Mutating a minibinder against a fibrinogen C-terminal domain-containing protein

The target is a fibrinogen C-terminal domain-containing protein from Percomorphaceae, possibly a single domain of it.

Target sequence: MKTPFDNLLIAYAFFLSLLKTFGGKDCSKIRAQSPRAPSGVYVIQPAGNETRLRVYCEMRQTGGWIVIQRRSGGAVSFERGWAQYRHGFGSLTYDHWLGLDKMHMLTKDTDKVWTLRVDLWDHEGGYAFAEYRDFRIGDEGTAYRLHVGTYKGNAGDALRGAYPGADQNGAGFSTSDRDNDNCSPCIHGDVAFNRCTDKHGGGWWYSGCGSAALNGDWHSSDDPIGWGSGLHWLTWKPVPYSAKVSRMMIKSD

Starting binder: MSMEEKTYEVLKGLTLEEVKQTWEITIAIFNDFIKKNPGYADKARKQLKGISKVFKKRLAELSQ

Structure prediction before any mutation:
């Protein structure tokens, strides 16, 4: 039997539950319900899930986008292991990786179509983008296997590759401590090496190794870089070049 | 989980102004209860005292 005091505590707990930041199921839903909602950090609760996530919503005319990766400098290291790429790292308002578990949770619902957008800025004021419909990743048992659908944009389709055999669609995610890169050995030109992460540094969907990787070491415009170092998108910059800024973000339709 | 712990978890997600408003409403909820249930006033004041320490901690954190 509940006492009056028990009812006080229930009422107070209910009041506390009303104070949680309400954002909706994802950034797209928030944008649709509140067309003037600013870009910023929101709490979302994906459909059919009791888990709540803090995400950065990039609110655009095209809708609300969940940022899953941002690079703008070298202050946050992306040379991280499997556990950190699973959980996420960095700061939601600055450079960060959202986390593979969260990305899987968001994209696993086959009744929704998620679009991946990759924005790239060079050191000379240039900009390019790539969009992929039907973006999703598998669970940890699949090494968070990448799926991308139809490409559009002007950065080129680097996830499918600049040449035959460079296709990263269907590849598992690899980190320095978890190799799923489909090469033993890996070969670039005349050079053989053990793992794509030995050359690229950060976690990514490497496939022997592929034409795209945005989680390598960040470089200023004056830094000399090797073929595998940096934030690269080879269909856009086919020579050694590290982007100044990258942003990966996803939107539900 | 104690009411103090539940309170702090919510306050972590609030701005300074939201924390101030939440404290005013919390006092109102507990004071209204005490007025209506004088036989439970000592229990309610003890609980409110514990909750007030959580608010004081969070307000100090947000003022740095």
């Amino acid at each position: 039997m509940k006492t009056p005091f028990d009812n006080l505590l229930i009422a107070y707990a209910f009041f506390l539950s009303l104070l949680k930041t309400f954002g909706g199921k994802d950034c797209s839903k928030i944008r649709a319900q509140s067309p003037r909602a600013p870009s910023g950090v929101y709490v979302i609760q994906p459909a059919g899930n009791e888990t709540r996530l803090r995400v950065y919503c990039e609110m655009r005319q095209t809708g609300g986008w969940i940022v899953i990766q941002r690079r703008s400098g070298g202050a946050v290291s992306f040379e991280r292991g499997w556990a950190q790429y699973r959980h996420g790292f960095g700061s939601l308002t600055y450079d960060h990786w959202l986390g593979l578990d969260k990305m899987h949770m968001l994209t696993k619902d086959t009744d929704k179509v998620w679009t991946l957008r990759v924005d790239l800025w060079d050191h000379e004021g240039g900009y390019a983008f790539a969009e992929y419909r039907d973006f999703r990743i598998g669970d940890e048992g699949t090494a968070y296997r990448l799926h991308v659908g139809t490409y559009k944009g002007n950065a080129g389709d680097a996830l499918r590759g600049a040449y035959p055999g460079a296709d990263q669609n269907g590849a598992g995610f690899s980190t320095s401590d978890r190799d799923n890169d489909n090469c033993s050995p890996c070969i670039h030109g005349d050079v053989a090496f053990n793992r794509c992460t030995d050359k690229h540094g950060g976690g990514w969907w490497y496939s022997g190794c592929g034409s795209a990787a945005l989680n390598g070491d960040w470089h200023s415009s004056d830094d000399p870089i090797g073929w595998g170092s940096g934030l690269h998108w080879l269909t856009w910059k086919p020579v050694p070049y590290s982007a100044k800024v990258s942003r990966m973000m996803i939107k539900s339709d | 989980m104690s009411m103090e712990e539940k309170t702090y978890e919510v306050l972590k997600g609030l701005t300074l102004e939201e924390v101030k408003q939440t404290w005013e409403i919390t006092i109102a909820i507990f004071n209204d209860f005490i007025k209506k249930n004088p036989g439970y006033a000592d229990k309610a004041r003890k609980q409110l005292k514990g909750i007030s320490k959580v608010f004081k901690k969070r307000l100090a954190e947000l003022s740095q």

All structures and binding changes here are computed, not measured, and reflect how a structure prediction model rates each mutant's interface.

1. What does L14->F + Y40->F do to the starting binder? The mutant scores about level with it, so the start remains the parent. Binder F14, in a loop, packs against target L19, which leucine only grazed, but binder T22 loses that same contact. In helix 3, F40 covers target T3, P4 and F5 as tyrosine did, suggesting that the hydroxyl adds little.

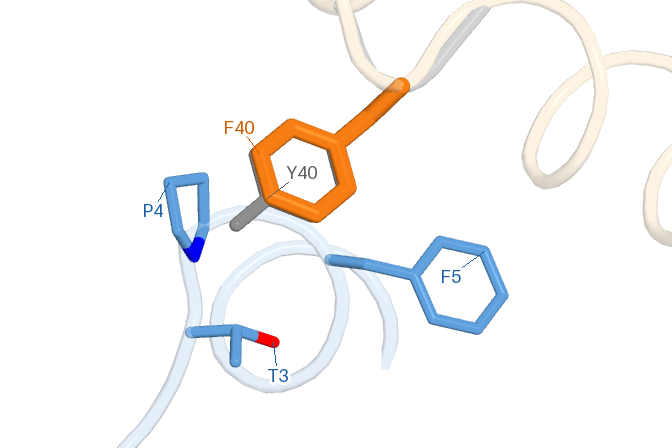
Y40->F beside target T3, P4 and F5, with the old side chain gray, the new one orange and target residues blue. The close-ups each come from a single predicted structure, whose polar contacts are dashed; the text counts only contacts that most of the models share.

2. How does I29->M + N37->Y + Y40->W fare? It is favored by the calculation and becomes the parent. On binder helix 2, I29 met only target F15, while the longer, flexible methionine also reaches A11 and Y12. Loop residue Y37 rests on target P4, which asparagine hardly reached, and W40 keeps T3, P4 and F5. Fuller coverage of this nonpolar surface probably helps, though the mutations share the credit.

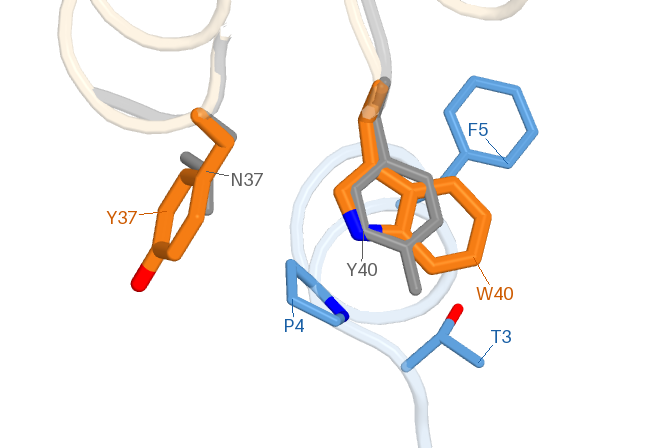
Y40->W and N37->Y with target T3, P4 and F5.

3. What comes of F30->L + A44->V? The mutant scores far below the parent. Leucine at binder position 30, in helix 2, holds target L8 but gives up Y12. Valine in helix 3 presses closer to target F5 and L8 than alanine did, while binder Q47 loses F5. Loss of aromatic packing, crowding at 44, or both may be responsible.

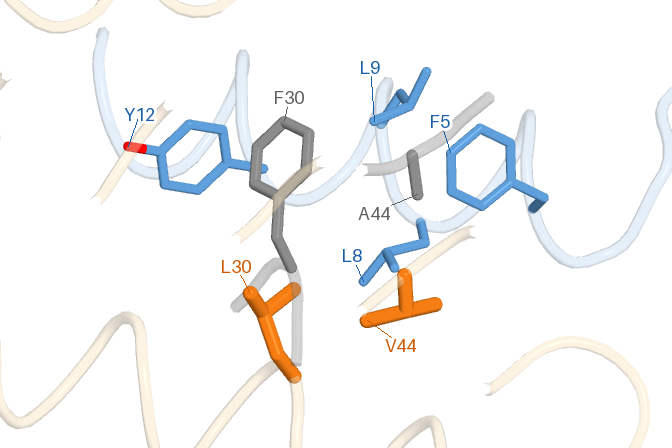
F30->L and A44->V with target F5, L8, L9 and Y12.

4. And L14->M + F33->V + K43->F + A44->G? The calculation strongly disfavors it and finds no reliable binding pose, so new contacts cannot be read. In the parent, binder F33 spans target P4, F5 and L8, and K43 lies against F5. Valine may leave a hollow there, and glycine may loosen helix 3.

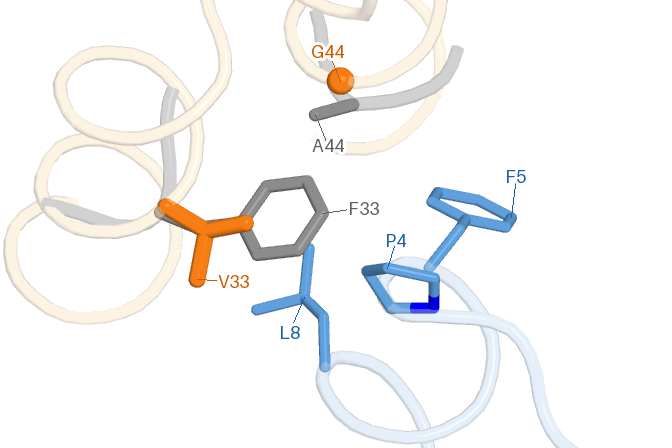
F33->V and A44->G with target P4, F5 and L8.

5. Where does I25->S + F33->I + Q47->L land? Below the parent. Binder S25, in helix 2, keeps target F15 and finds T93 but lets go of V41 and R54. I33 retains only target L8, and L47 keeps F5 without L9. Binder E18 also loses its salt bridge to target R52. Thinner packing plausibly accounts for the drop.

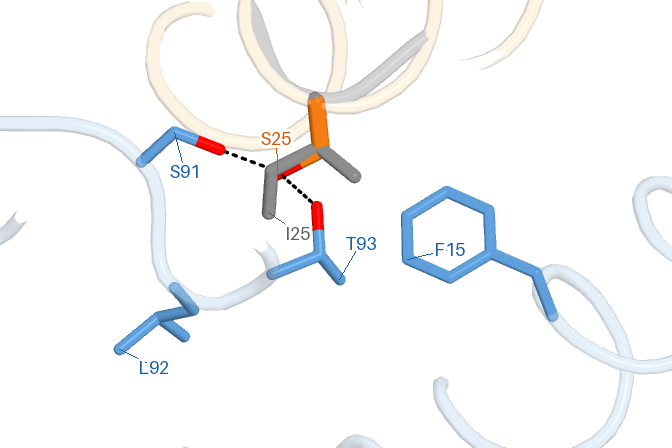
I25->S with target F15, S91, L92 and T93.

6. What happens with V10->W + T26->L + A44->F? It scores far below the parent, with no dependable placement on the target. Binder V10, in helix 1, had fitted against target L16, L19 and K20, and T26 against Y12. All three replacements are larger and may overfill the interface.

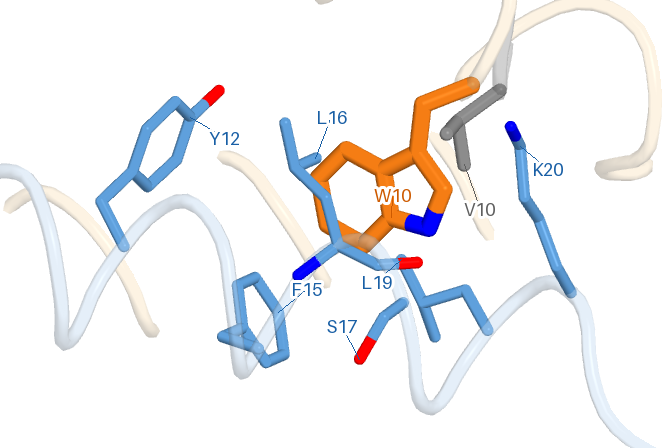
V10->W with target Y12, F15, L16, L19 and K20.

7. How is F30->V + Y37->K + K43->Y received? It is heavily disfavored, and the model cannot settle on a complex. The binder gives up the rings that met target L8 and Y12 (F30) and P4 (Y37), which a short valine and a charged lysine probably replace poorly. The effect of tyrosine at 43, near target F5, cannot be separated.

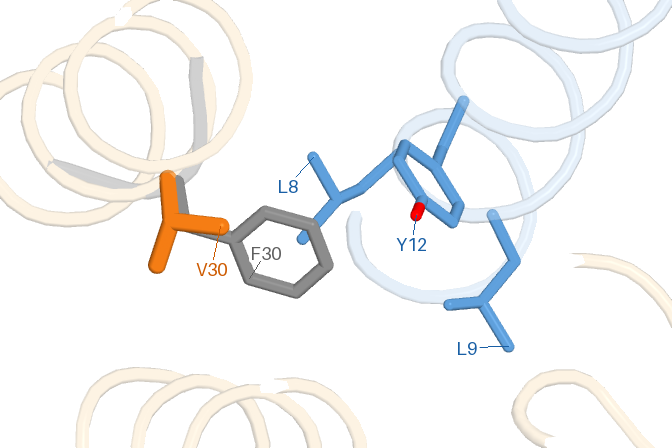
F30->V with target L8, L9 and Y12.

8. What about E18->R + F33->L + A44->H + I51->K? The score falls far below the parent's, and the pose is uncertain. Arginine replaces the helix 2 glutamate that paired with target R52, inviting repulsion. Lysine brings charge to where binder I51 packed on target Y12. Changes at 33 and 44, beside target F5 and L8, could also contribute.

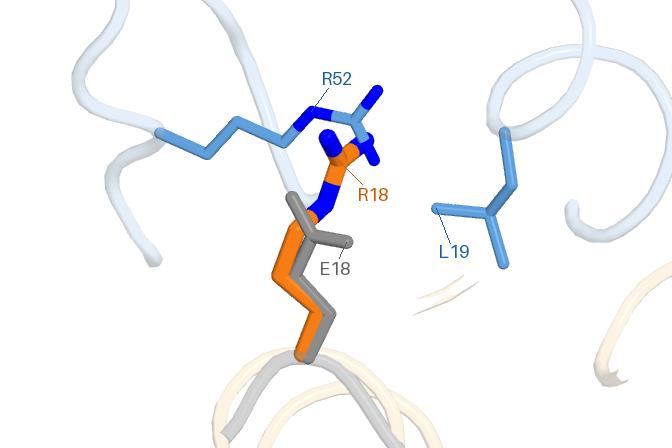
E18->R with target L19 and R52.

9. How does M3->L + K6->E + F30->L compare? The calculation disfavors it by a wide margin. In binder helix 1, L3 keeps target Y12 but loses L9, while position 6 stays on the fringe of target L16. L30 again misses Y12, the binder shifts, and its E18 parts from target R52. The shorter leucines seem unable to span the same surface.

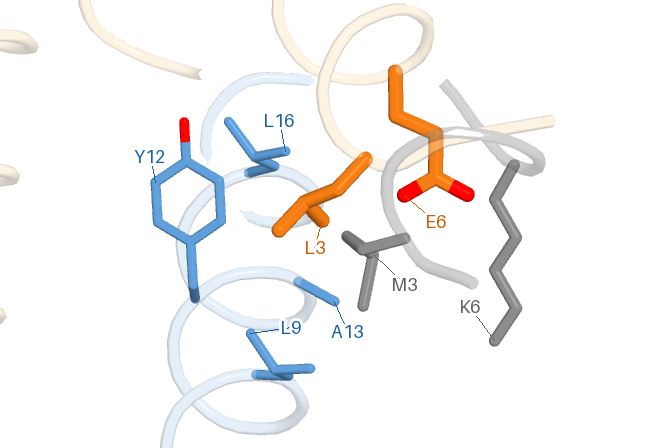
M3->L and K6->E with target L9, Y12, A13 and L16.

10. What follows from Q21->I + F30->E + F55->M? A score far below the parent's. Binder I21, in helix 2, packs on target V41 and R54, where glutamine only skimmed R54. But E30 loses target Y12 and scarcely reaches L8, likely because a carboxylate suits this nonpolar site poorly. Position 55 stays marginal to Y12. Binder E18 and Q47 lose target R52 and L9, respectively.

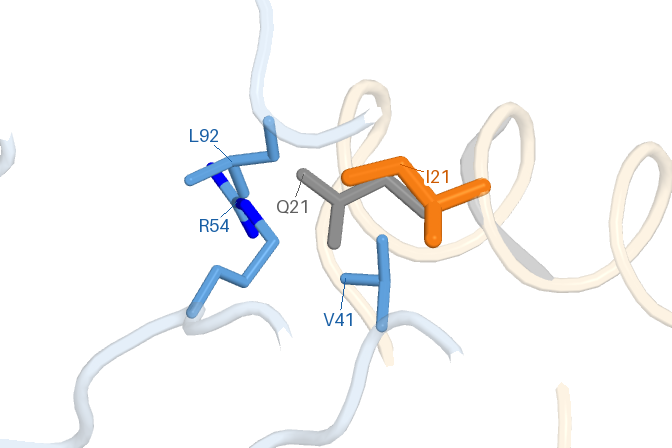
Q21->I with target V41, R54 and L92.

11. What is the result of Q21->M + I25->F + A44->T? It is disfavored by the calculation. Binder M21 reaches target S91, F25 keeps F15 without V41 or R54, and T44 still only brushes F5 and L8. The pose moves, and binder E18 no longer pairs with target R52. The ring at 25 may fit awkwardly beside the target's strands.

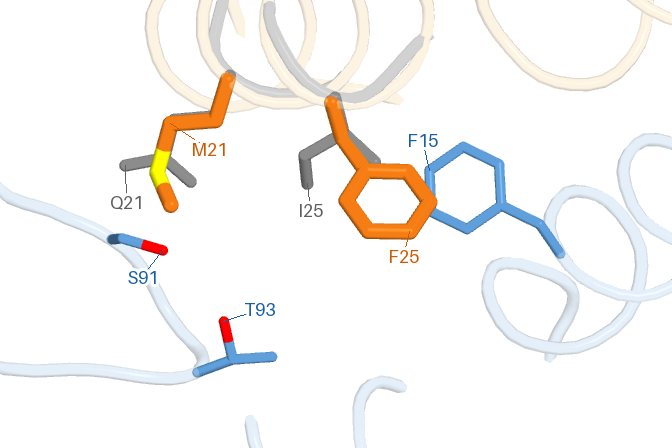
I25->F and Q21->M with target F15, S91 and T93.

12. How does M3->R + L14->F + F30->E turn out? It scores far below the parent and yields no trustworthy pose. Charges replace binder side chains that packed on target L9 and Y12 (M3) and on L8 and Y12 (F30). They are likelier causes than F14, which was tolerated in mutant 1.

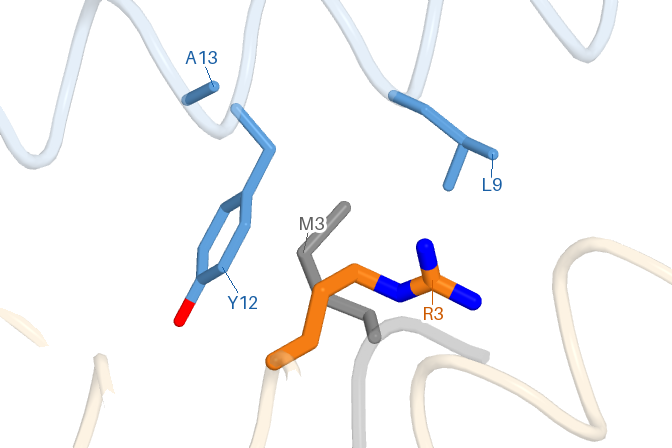
M3->R with target L9, Y12 and A13.

13. What does Q21->A + T22->A + I25->T + A28->L bring? This mutant scores above the parent and replaces it. Binder A21 settles on target V41 and Y42, and A22 keeps F15 and L19. T25 holds target F15, exchanges its V41 and R54 packing for G40, and hydrogen-bonds to the V41 backbone. L28 reaches target Y56 and T93, where alanine had no steady partner. Binder L14 now packs on target L19, and E17 forms a salt bridge with R54. Smaller side chains may let helix 2 lie closer to the strands, though no mutation is tested alone.

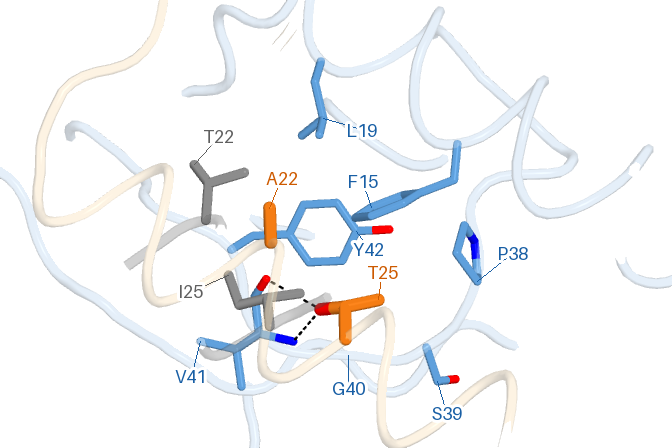
I25->T and T22->A with target F15, L19, G40, V41 and Y42.

14. What is the effect of L16->M + K20->E? The calculation favors it, and it becomes the parent. Neither of these binder helix 2 positions steadily touches the target before or after, and binder E17 loses its salt bridge to target R54. The contacts do not explain the gain.

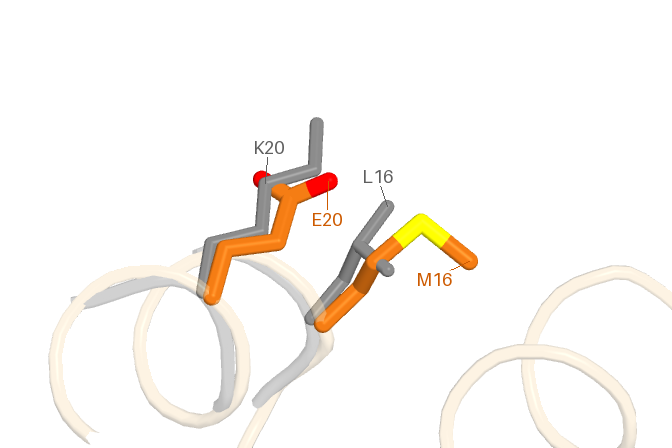
K20->E and L16->M, with no target residue close enough to draw.

15. Where does V10->I + E18->K + A22->L stand? Far below the parent. Binder I10 keeps target L16, L19 and K20, and L22 touches L19 as well as F15. K18, however, loses the packing on target V43 and the salt bridge to R52. Binder M3 gains target A13, but T7 leaves L16 and A21 leaves V41 and Y42. Charge reversal and added bulk may both push helix 2 away.

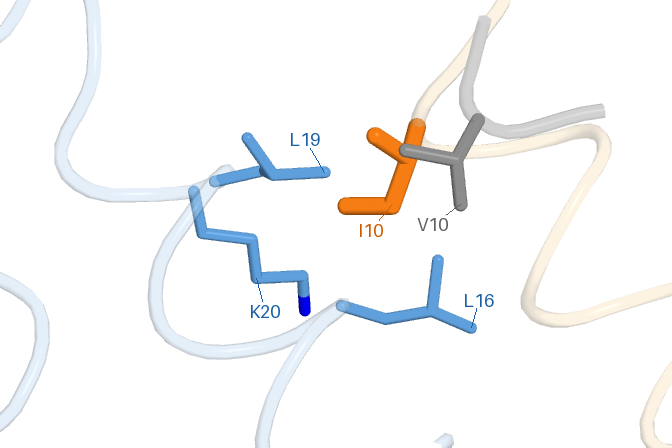
V10->I with target L16, L19 and K20.

16. How does the binder take S2->T + A21->E + L28->G + K56->E? The mutant is strongly disfavored. Binder E21 loses target V41 and Y42, and G28 loses Y56 and T93, while positions 2 and 56 have no steady contact either way. The pose shifts, separating binder E18 from target V43 and R52, and E24 from V41. Helix 2 appears to lose its footing on the strands.

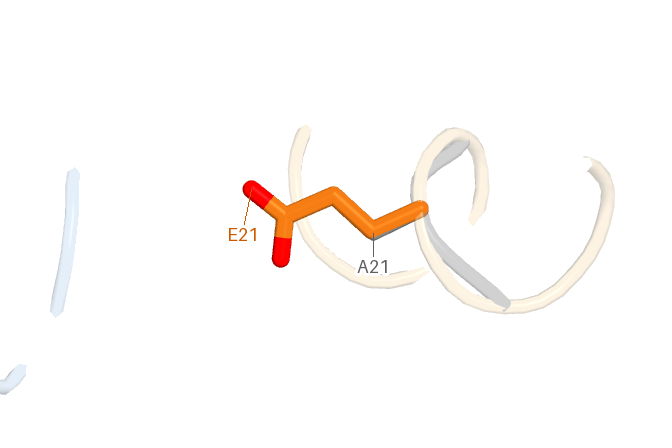
A21->E, with no target residue near enough to show.

17. And K6->P + A21->M + T25->V + F30->L? It scores far below the parent. Binder V25 keeps target F15 but, lacking a hydroxyl, loses the V41 hydrogen bond, along with G40. M21 leaves target V41 and Y42, and L30 loses Y12. Proline, still barely reaching target L16, may distort helix 1. Binder A22 and M29 pick up target L19 and L8, and M3 gains A13, which evidently does not offset these losses and others at T7, E24 and L28.

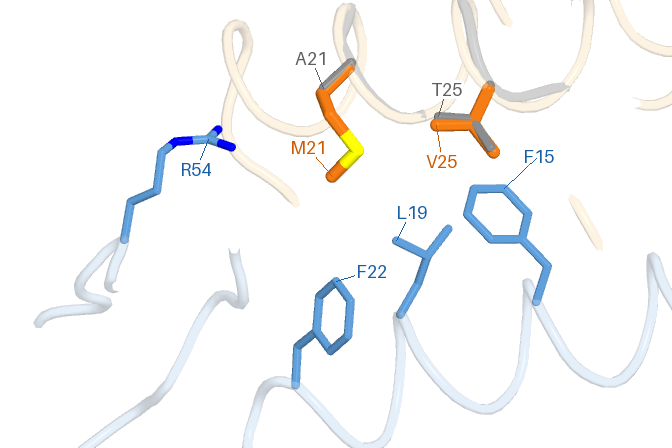
T25->V and A21->M with target F15, L19, F22 and R54.

The best design is mutant 14, which carries the mutations of mutants 2, 13 and 14. It scores far above the start, with a confidently predicted interface.

Final binder: MSMEEKTYEVLKGLTMEEVEAAWETTILMFNDFIKKYPGWADKARKQLKGISKVFKKRLAELSQ

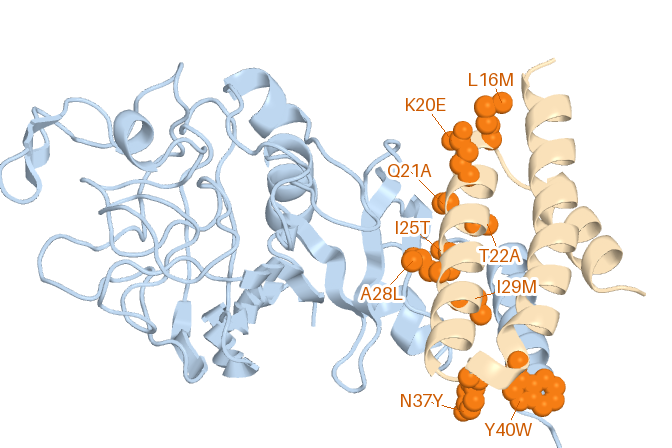
The final complex, with the target pale blue, the binder pale orange and side chains that differ from the start as orange spheres.

The predictions favor broad nonpolar coverage of the target's N-terminal helical region. Binder rings F33, Y37 and W40 gather around target P4 and F5, supported by K43 and Q47. Binder M3, T26, M29, F30 and I51 pack around target Y12, with T7 hydrogen-bonding to it, and V10 meets L16 and L19. Against target F15 and the neighboring strands, the favored binder has alanines at 21 and 22, a threonine at 25 that bonds to the V41 backbone, and a leucine at 28. Its E18 and E24 pair with target R52 and R54.

The calculation disfavors every mutant that replaces binder F30, F33 or A44, puts a positive charge at 18, or adds charge beside target Y12. These mutations always come with others, so their individual costs remain inferences.